Side-chain swaps in a nanobody against a Pseudomonas RICIN domain-containing protein

How does one binder satisfy both a cluster of charged side chains and a largely nonpolar loop with exposed backbone? Charges give up water reluctantly unless they find partners, while nonpolar surface calls for a close fit. This site on a RICIN domain-containing protein from Pseudomonas sets a nanobody both problems. Every structure and outcome here is computed, and none rests on a binding measurement.

Target sequence: MKPLKKFSDVPGPSVIIPEGVYKIYTHLTNINLISMTLTGAPPIVNLWHENTEPQSKWRITYEEKYEAHLIYNERAPSKSLFVADYSDVFVEKRPIIYRPPHFWAFKSAGDKDVYFIESMHNFHVLDVNGSNMADGTRIIAWPYKGSANQKFKLVRV

Starting nanobody: QVQLVESGGALVQPGGSLRLSCAASGFTFPDYIMRWYRQAPGKEREWVAAIYPGDGRTTYEDSVKGRFTISRDDARNTVYLQMNSLKPEDTAVYYCAAREGRVIGGHWILGDIDHWGQGTQVTVSS

Here is the predicted structure of the unmutated complex.
């Protein structure tokens, strides 16, 4: 196993997302969204069909002092998207101090309001596992490939 | 090539006021987000304030809100930090930083490089 010092290779300009509440759709379909599970310790994130439930809504803030975003879940407002290990995405209580696994950059993917959502932990991007569009498909953080299953459309609620 | 030079650091009494300046030089840079940071002895550098080009939106670290005011004069390529009600905890080297930012399609698009000044010392002591 070879340790790699990885700098971000995710292209596009970084974008500051206006603070607000969003639904986050996979660009594979533009109608399936990411949603926090109601179970699990900690909860995970799955692809799910269109709905209006709080666990399917995400509050995005830009943290000026870290030049990065937090992505909180509306069902659990003190919890935010978090990358553990290599690829695992959870929703975990935000720490008081800077912890790169909780922080995200949004890189324009070309189309209006479509982004790669990049972890400041390891520069992996949110990814619909295996491009599987079924409800319950896990959302993971994976090395950048630029494929459609790594592109997400933000729609402000 | 943006160059940033801070000035105005001094020794002041608690409760006093001080204005820091950061003169920017180089080619045209109307689209820079300007920030102040500070570093106290034995501590990591921390963000203090930011001001955006265009609309002039400002943001502040919680501990300085209401006491510090960031402003900019684009005609002079200068950013300021007005510091009022100074406390011993404000003692630090203060740094100016710049990062390119432009609004395209209603969104802030950011450059890749942060530029830094050399710092100016502020000491708050009786």

Numbering is sequential along each chain, with no antibody scheme applied. Each mutant carries one swap in the binder and is compared with the parent sequence, the best design up to that point.

1. What happens with I109→Y in CDR3, where isoleucine rests against P13 and V15 of the target loop? Result: a large predicted gain, and Y109 enters the parent sequence. Tyrosine keeps both contacts and also reaches target S108, so its broad ring probably covers more of this surface.

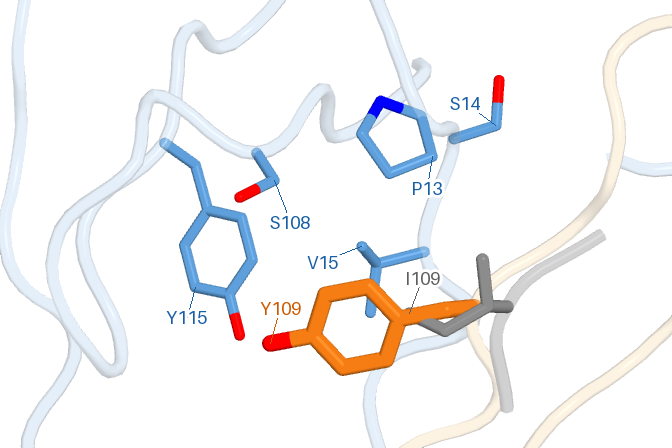
I109→Y beside target P13, S14, V15, S108 and Y115, with the old side chain gray, the new one orange and target residues blue. Dashes in these pictures mark polar contacts in a single prediction; the text goes by what most predictions agree on, which may be fewer bonds.

2. Nearby, binder H107 lies against target V15, I17 and P18. How does H107→V fare? Result: the modelled interface improves, and V107 is carried forward. Valine touches target V15 and P18, while binder R35 loses its salt bridge to target E67. A compact hydrocarbon may suit this nonpolar patch better than a polar ring.

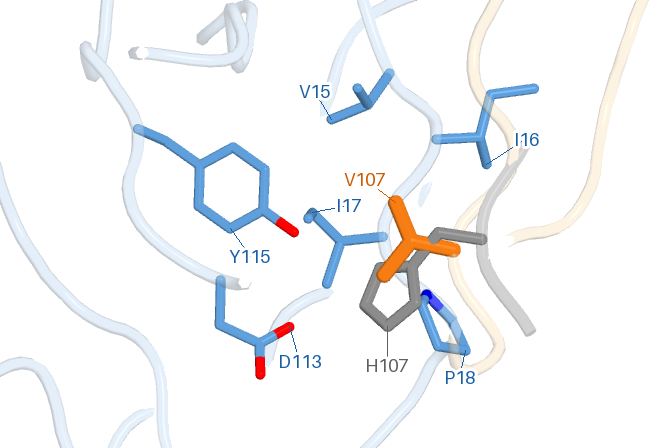
H107→V with target V15, I16, I17 and P18.

3. In CDR2, Y52 contacts target I16 and E64 and hydrogen-bonds to the latter. What does Y52→L do? Result: a large predicted loss. The calculation cannot place this mutant reliably, so its contacts are unknown. Leucine lacks both ring and hydroxyl, on which this particular parent sequence may depend.

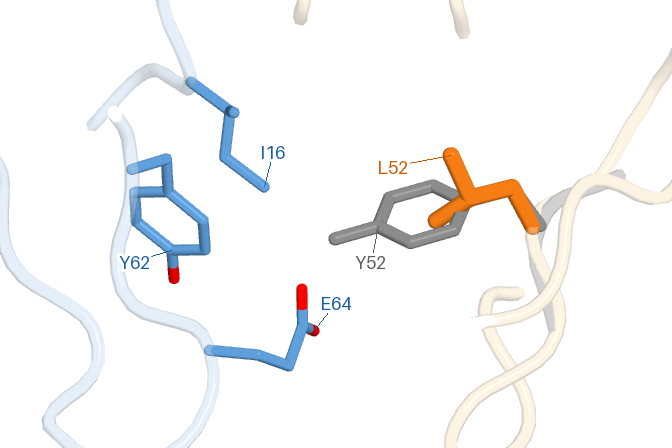
Y52→L, overlaid on the parent's pose, with target I16, Y62 and E64.

4. What follows from A50→H, at a CDR2 position whose methyl group touches target E64? Result: the mutant scores below the parent sequence. Histidine still meets E64, and binder T59 now does too, but binder R35 shifts its salt bridge from target E64 to E67. The bulkier ring may crowd the arginine away from its partner.

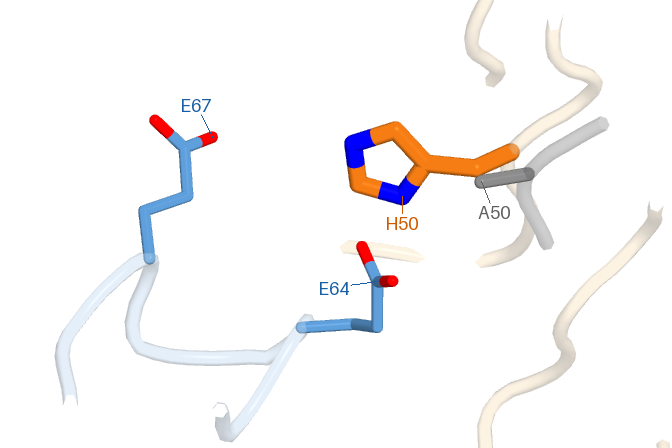
A50→H with target E64 and E67.

5. R99 in CDR3 forms a salt bridge with target E67. How does the interface respond to R99→Y? Result: predicted affinity decreases sharply, and no dependable pose emerges. Tyrosine can donate a hydrogen bond, but that probably cannot replace a positive charge beside the glutamate.

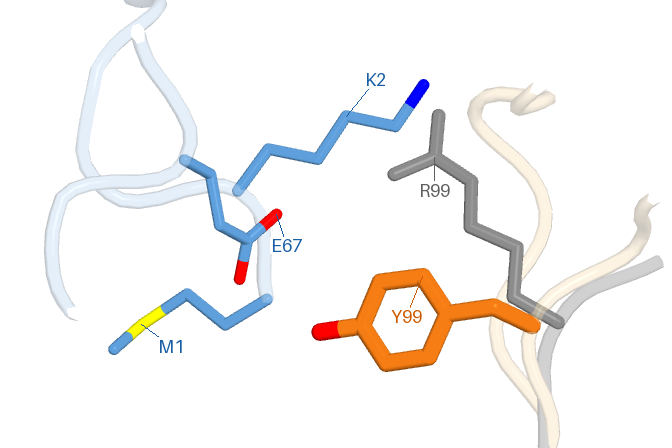
R99→Y, overlaid on the parent's pose, with target M1, K2 and E67.

6. L110 in CDR3 touches target S14 and I16, and its backbone hydrogen-bonds to that of S14. What comes of L110→A? Result: the modelled interface deteriorates greatly. Alanine keeps the backbone bond and the S14 contact but falls short of I16, suggesting that leucine's nonpolar reach matters.

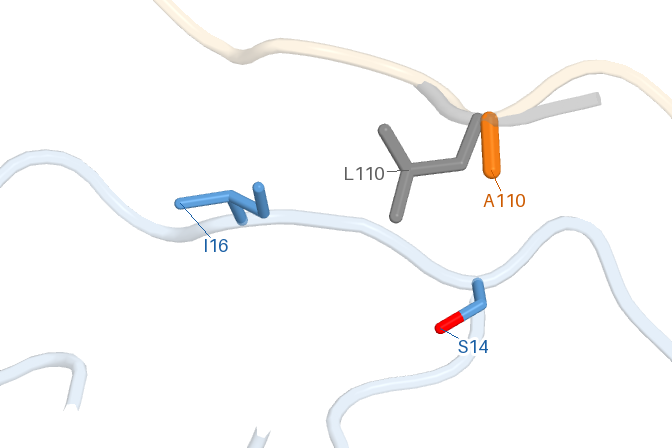
L110→A with target S14 and I16.

7. What if R99→D replaces the arginine paired with target E67? Result: the swap is strongly disfavored by the calculation, which finds no convincing arrangement for the complex. Aspartate is shorter and negative, so it probably turns an attraction into a repulsion.

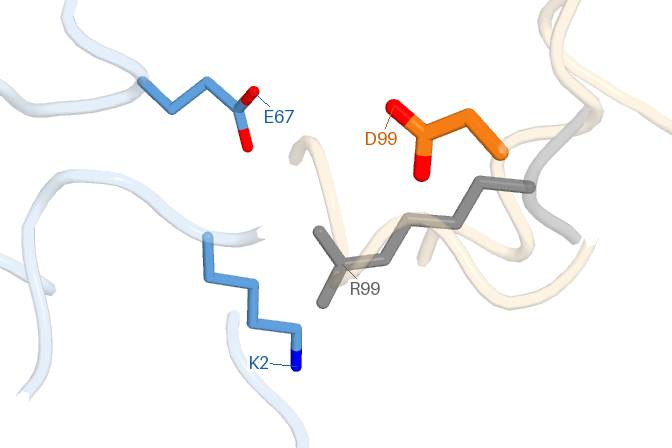
R99→D, overlaid on the parent's pose, with target K2 and E67.

8. How does Y52→Q fare, putting an amide where tyrosine meets target I16 and hydrogen-bonds to E64? Result: the mutant scores far below the parent sequence. Glutamine only grazes E64 and has no contact with I16. In this setting, a flexible polar group apparently does not reproduce the ring's fit.

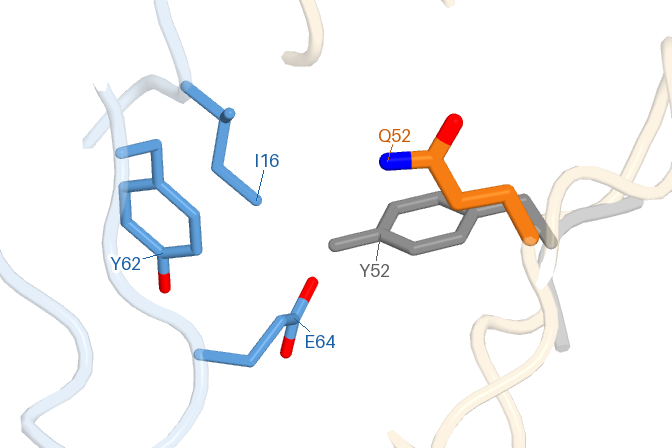
Y52→Q with target I16, Y62 and E64.

9. R35 in CDR1 makes a salt bridge with target E64. What is the effect of R35→L? Result: a large predicted loss, with the binder's placement left uncertain. A likely cause is that leucine offers the carboxylate neither a countercharge nor a hydrogen bond.

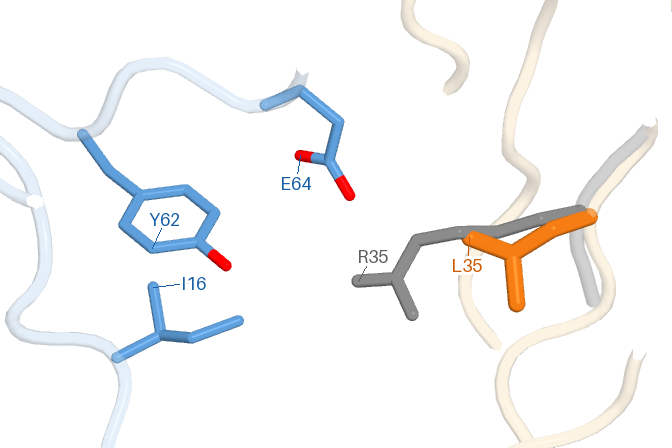
R35→L, overlaid on the parent's pose, with target I16, Y62 and E64.

10. What happens when Y52→K puts a positive charge in place of the ring that contacts target I16 and E64? Result: predicted affinity decreases. Lysine forms a salt bridge with E64 but misses I16, and binder Y109 loses touch with target S108. The charge pair may partly repay the lost packing, since the loss is smaller than with leucine or glutamine.

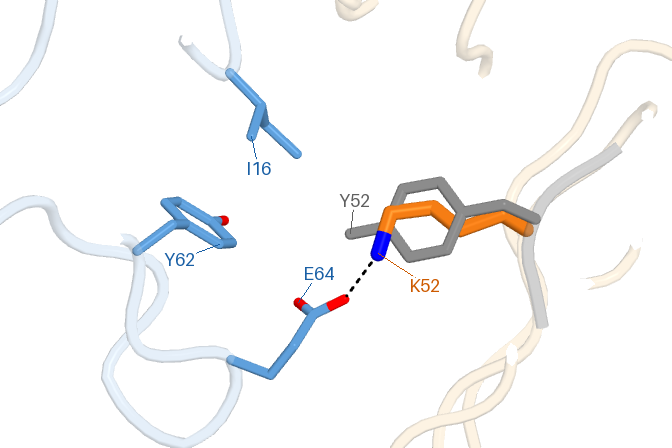
Y52→K with target I16, Y62 and E64.

11. What does R35→H do at the binder's salt bridge to target E64? Result: the calculation strongly disfavors it and gives no trustworthy pose. Histidine is shorter than arginine and mostly uncharged at neutral pH. Together with the leucine mutant, this suggests that the position needs charge, reach or both.

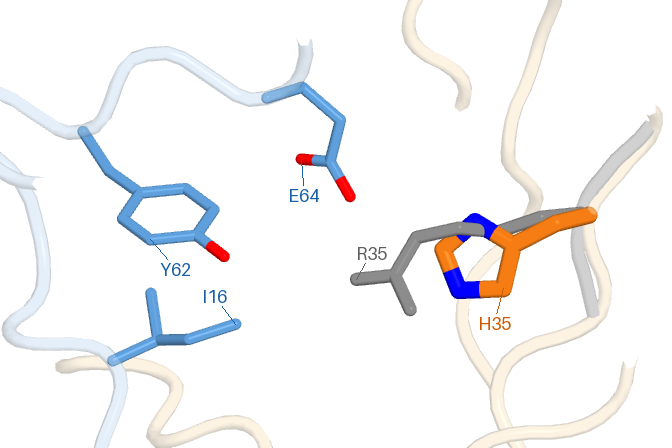
R35→H, overlaid on the parent's pose, with target I16, Y62 and E64.

12. How does R99→L fare, with a hydrocarbon replacing the charged partner of target E67? Result: predicted affinity decreases steeply, and the complex cannot be modelled with confidence. Aromatic, acidic and aliphatic replacements all remove the positive charge, which points to the salt bridge as the common cause.

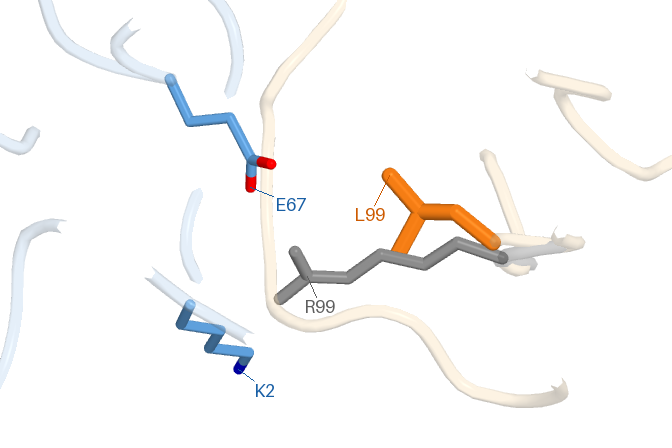
R99→L, overlaid on the parent's pose, with target K2 and E67.

13. W108 in CDR3 leans on target I16, and their backbones share a hydrogen bond. What follows from W108→I? Result: predicted affinity increases, and I108 joins the parent sequence. Both interactions with I16 remain, binder T59 gains contact with target E64, and binder Y109 loses target S108. The contacts do not clearly explain the gain, though a β-branched residue may favor the extended backbone used in this pairing.

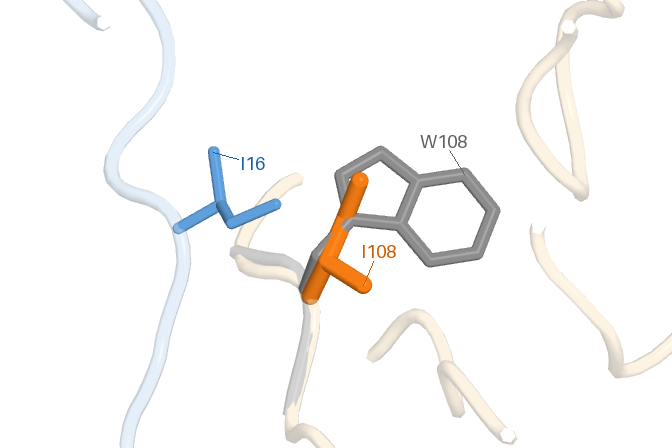
W108→I with target I16.

14. Binder L110 now touches target S14, V15 and I16 and keeps its backbone bond to S14. What comes of L110→P? Result: the modelled interface deteriorates severely. Proline retains only the I16 contact. Elsewhere, binder Y37 loses its hydrogen bond to target E67, binder D114 moves away from that glutamate, and binder Y52 stops packing against target E64. Proline has no amide hydrogen to donate, which probably breaks the backbone pairing and shifts the binder.

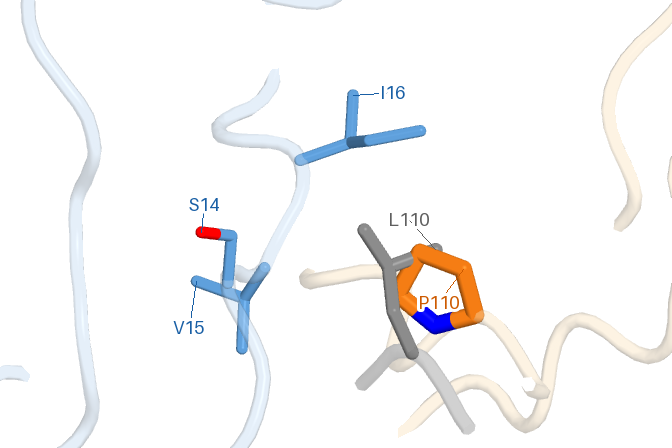
L110→P with target S14, V15 and I16.

15. With I108 in the parent sequence, binder Y52 touches and hydrogen-bonds to target E64. What does Y52→L do in this setting? Result: the mutant scores about level with the parent sequence, which keeps Y52. Leucine hardly reaches E64, while binder R35 gains contact with target E67 and binder V107 with target P18. The same swap is costly in mutant 3, where the binder has W108. Tyrosine no longer touches target I16 here, so there may be less to lose.

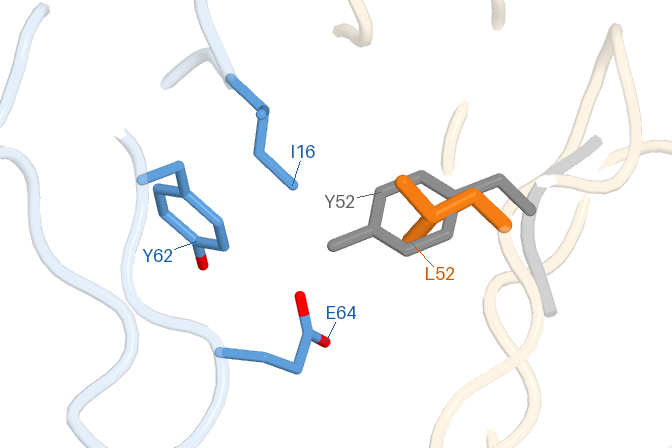
Y52→L with target I16, Y62 and E64.

16. What is the effect of Y109→R, where the ring covers target P13 and V15? Result: a predicted loss. Arginine keeps P13 but gives up V15; binder V107 picks up target P18, and binder T59 parts from target E64. A flexible, charged chain probably covers this nonpolar patch less well than a ring.

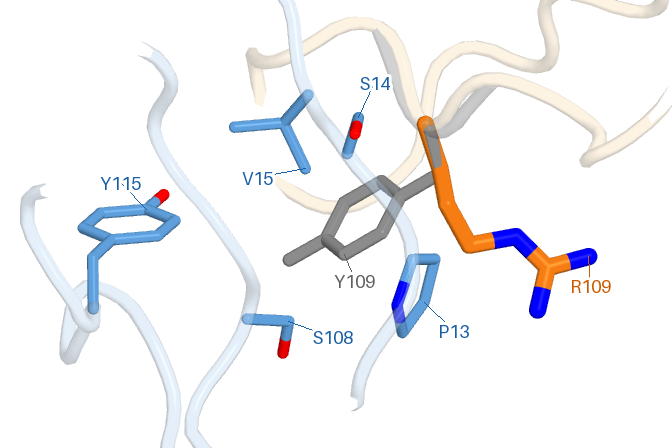
Y109→R with target P13, S14, V15, S108 and Y115.

17. Binder V107 sits against target V15. How does V107→D fare? Result: the mutant scores far below the parent sequence. Aspartate still touches V15 and gains a hydrogen bond to target Y115, but it lies close to target D113. Repulsion between the acids, plus the cost of stripping water from a charge, probably outweighs the new bond.

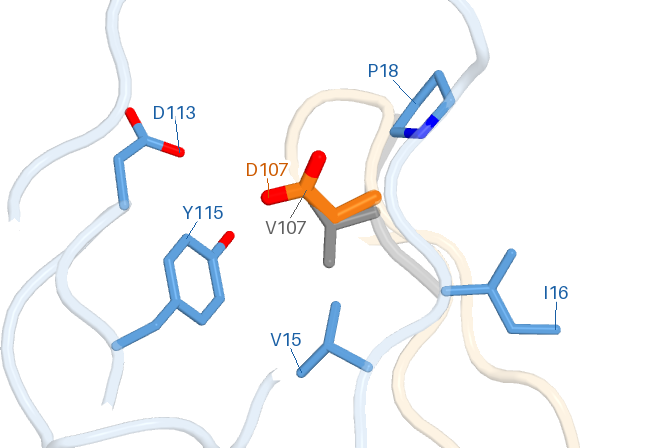
V107→D with target V15, I16, P18, D113 and Y115.

The best design overall combines I109→Y, H107→V and W108→I. It scores far above the start, and its interface is modelled with confidence.

Final sequence: QVQLVESGGALVQPGGSLRLSCAASGFTFPDYIMRWYRQAPGKEREWVAAIYPGDGRTTYEDSVKGRFTISRDDARNTVYLQMNSLKPEDTAVYYCAAREGRVIGGVIYLGDIDHWGQGTQVTVSS

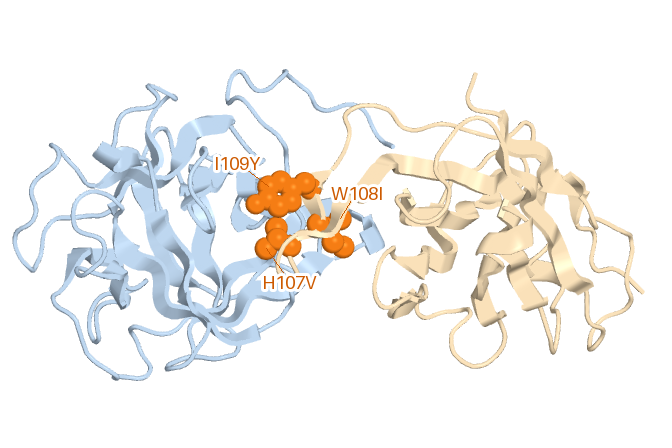
The whole final complex, with the target pale blue, the binder pale orange and the swapped side chains V107, I108 and Y109 as orange spheres.

What, then, does this target want from a binder? At its acidic patch, the predictions favor arginines at binder positions 35 and 99, paired with target E64 and E67 respectively; every replacement tried brings a large predicted loss. Around them, binder Y37 hydrogen-bonds to target E67, and binder W47 lies against target E64 and K65. Small alanine is preferred to histidine at binder position 50. Tyrosine is the safest choice at 52, although leucine roughly matches it once I108 is present.

Along the target loop from P13 to P18, the predictions favor a CDR3 that pairs backbone to backbone through positions 108 and 110 and covers the nonpolar surface. That means compact, branched hydrocarbons at 107 and 108, an aromatic ring at 109 and a side chain with leucine's reach at 110. They disfavor an acid at 107 near target D113, arginine at 109, and either alanine or proline at 110.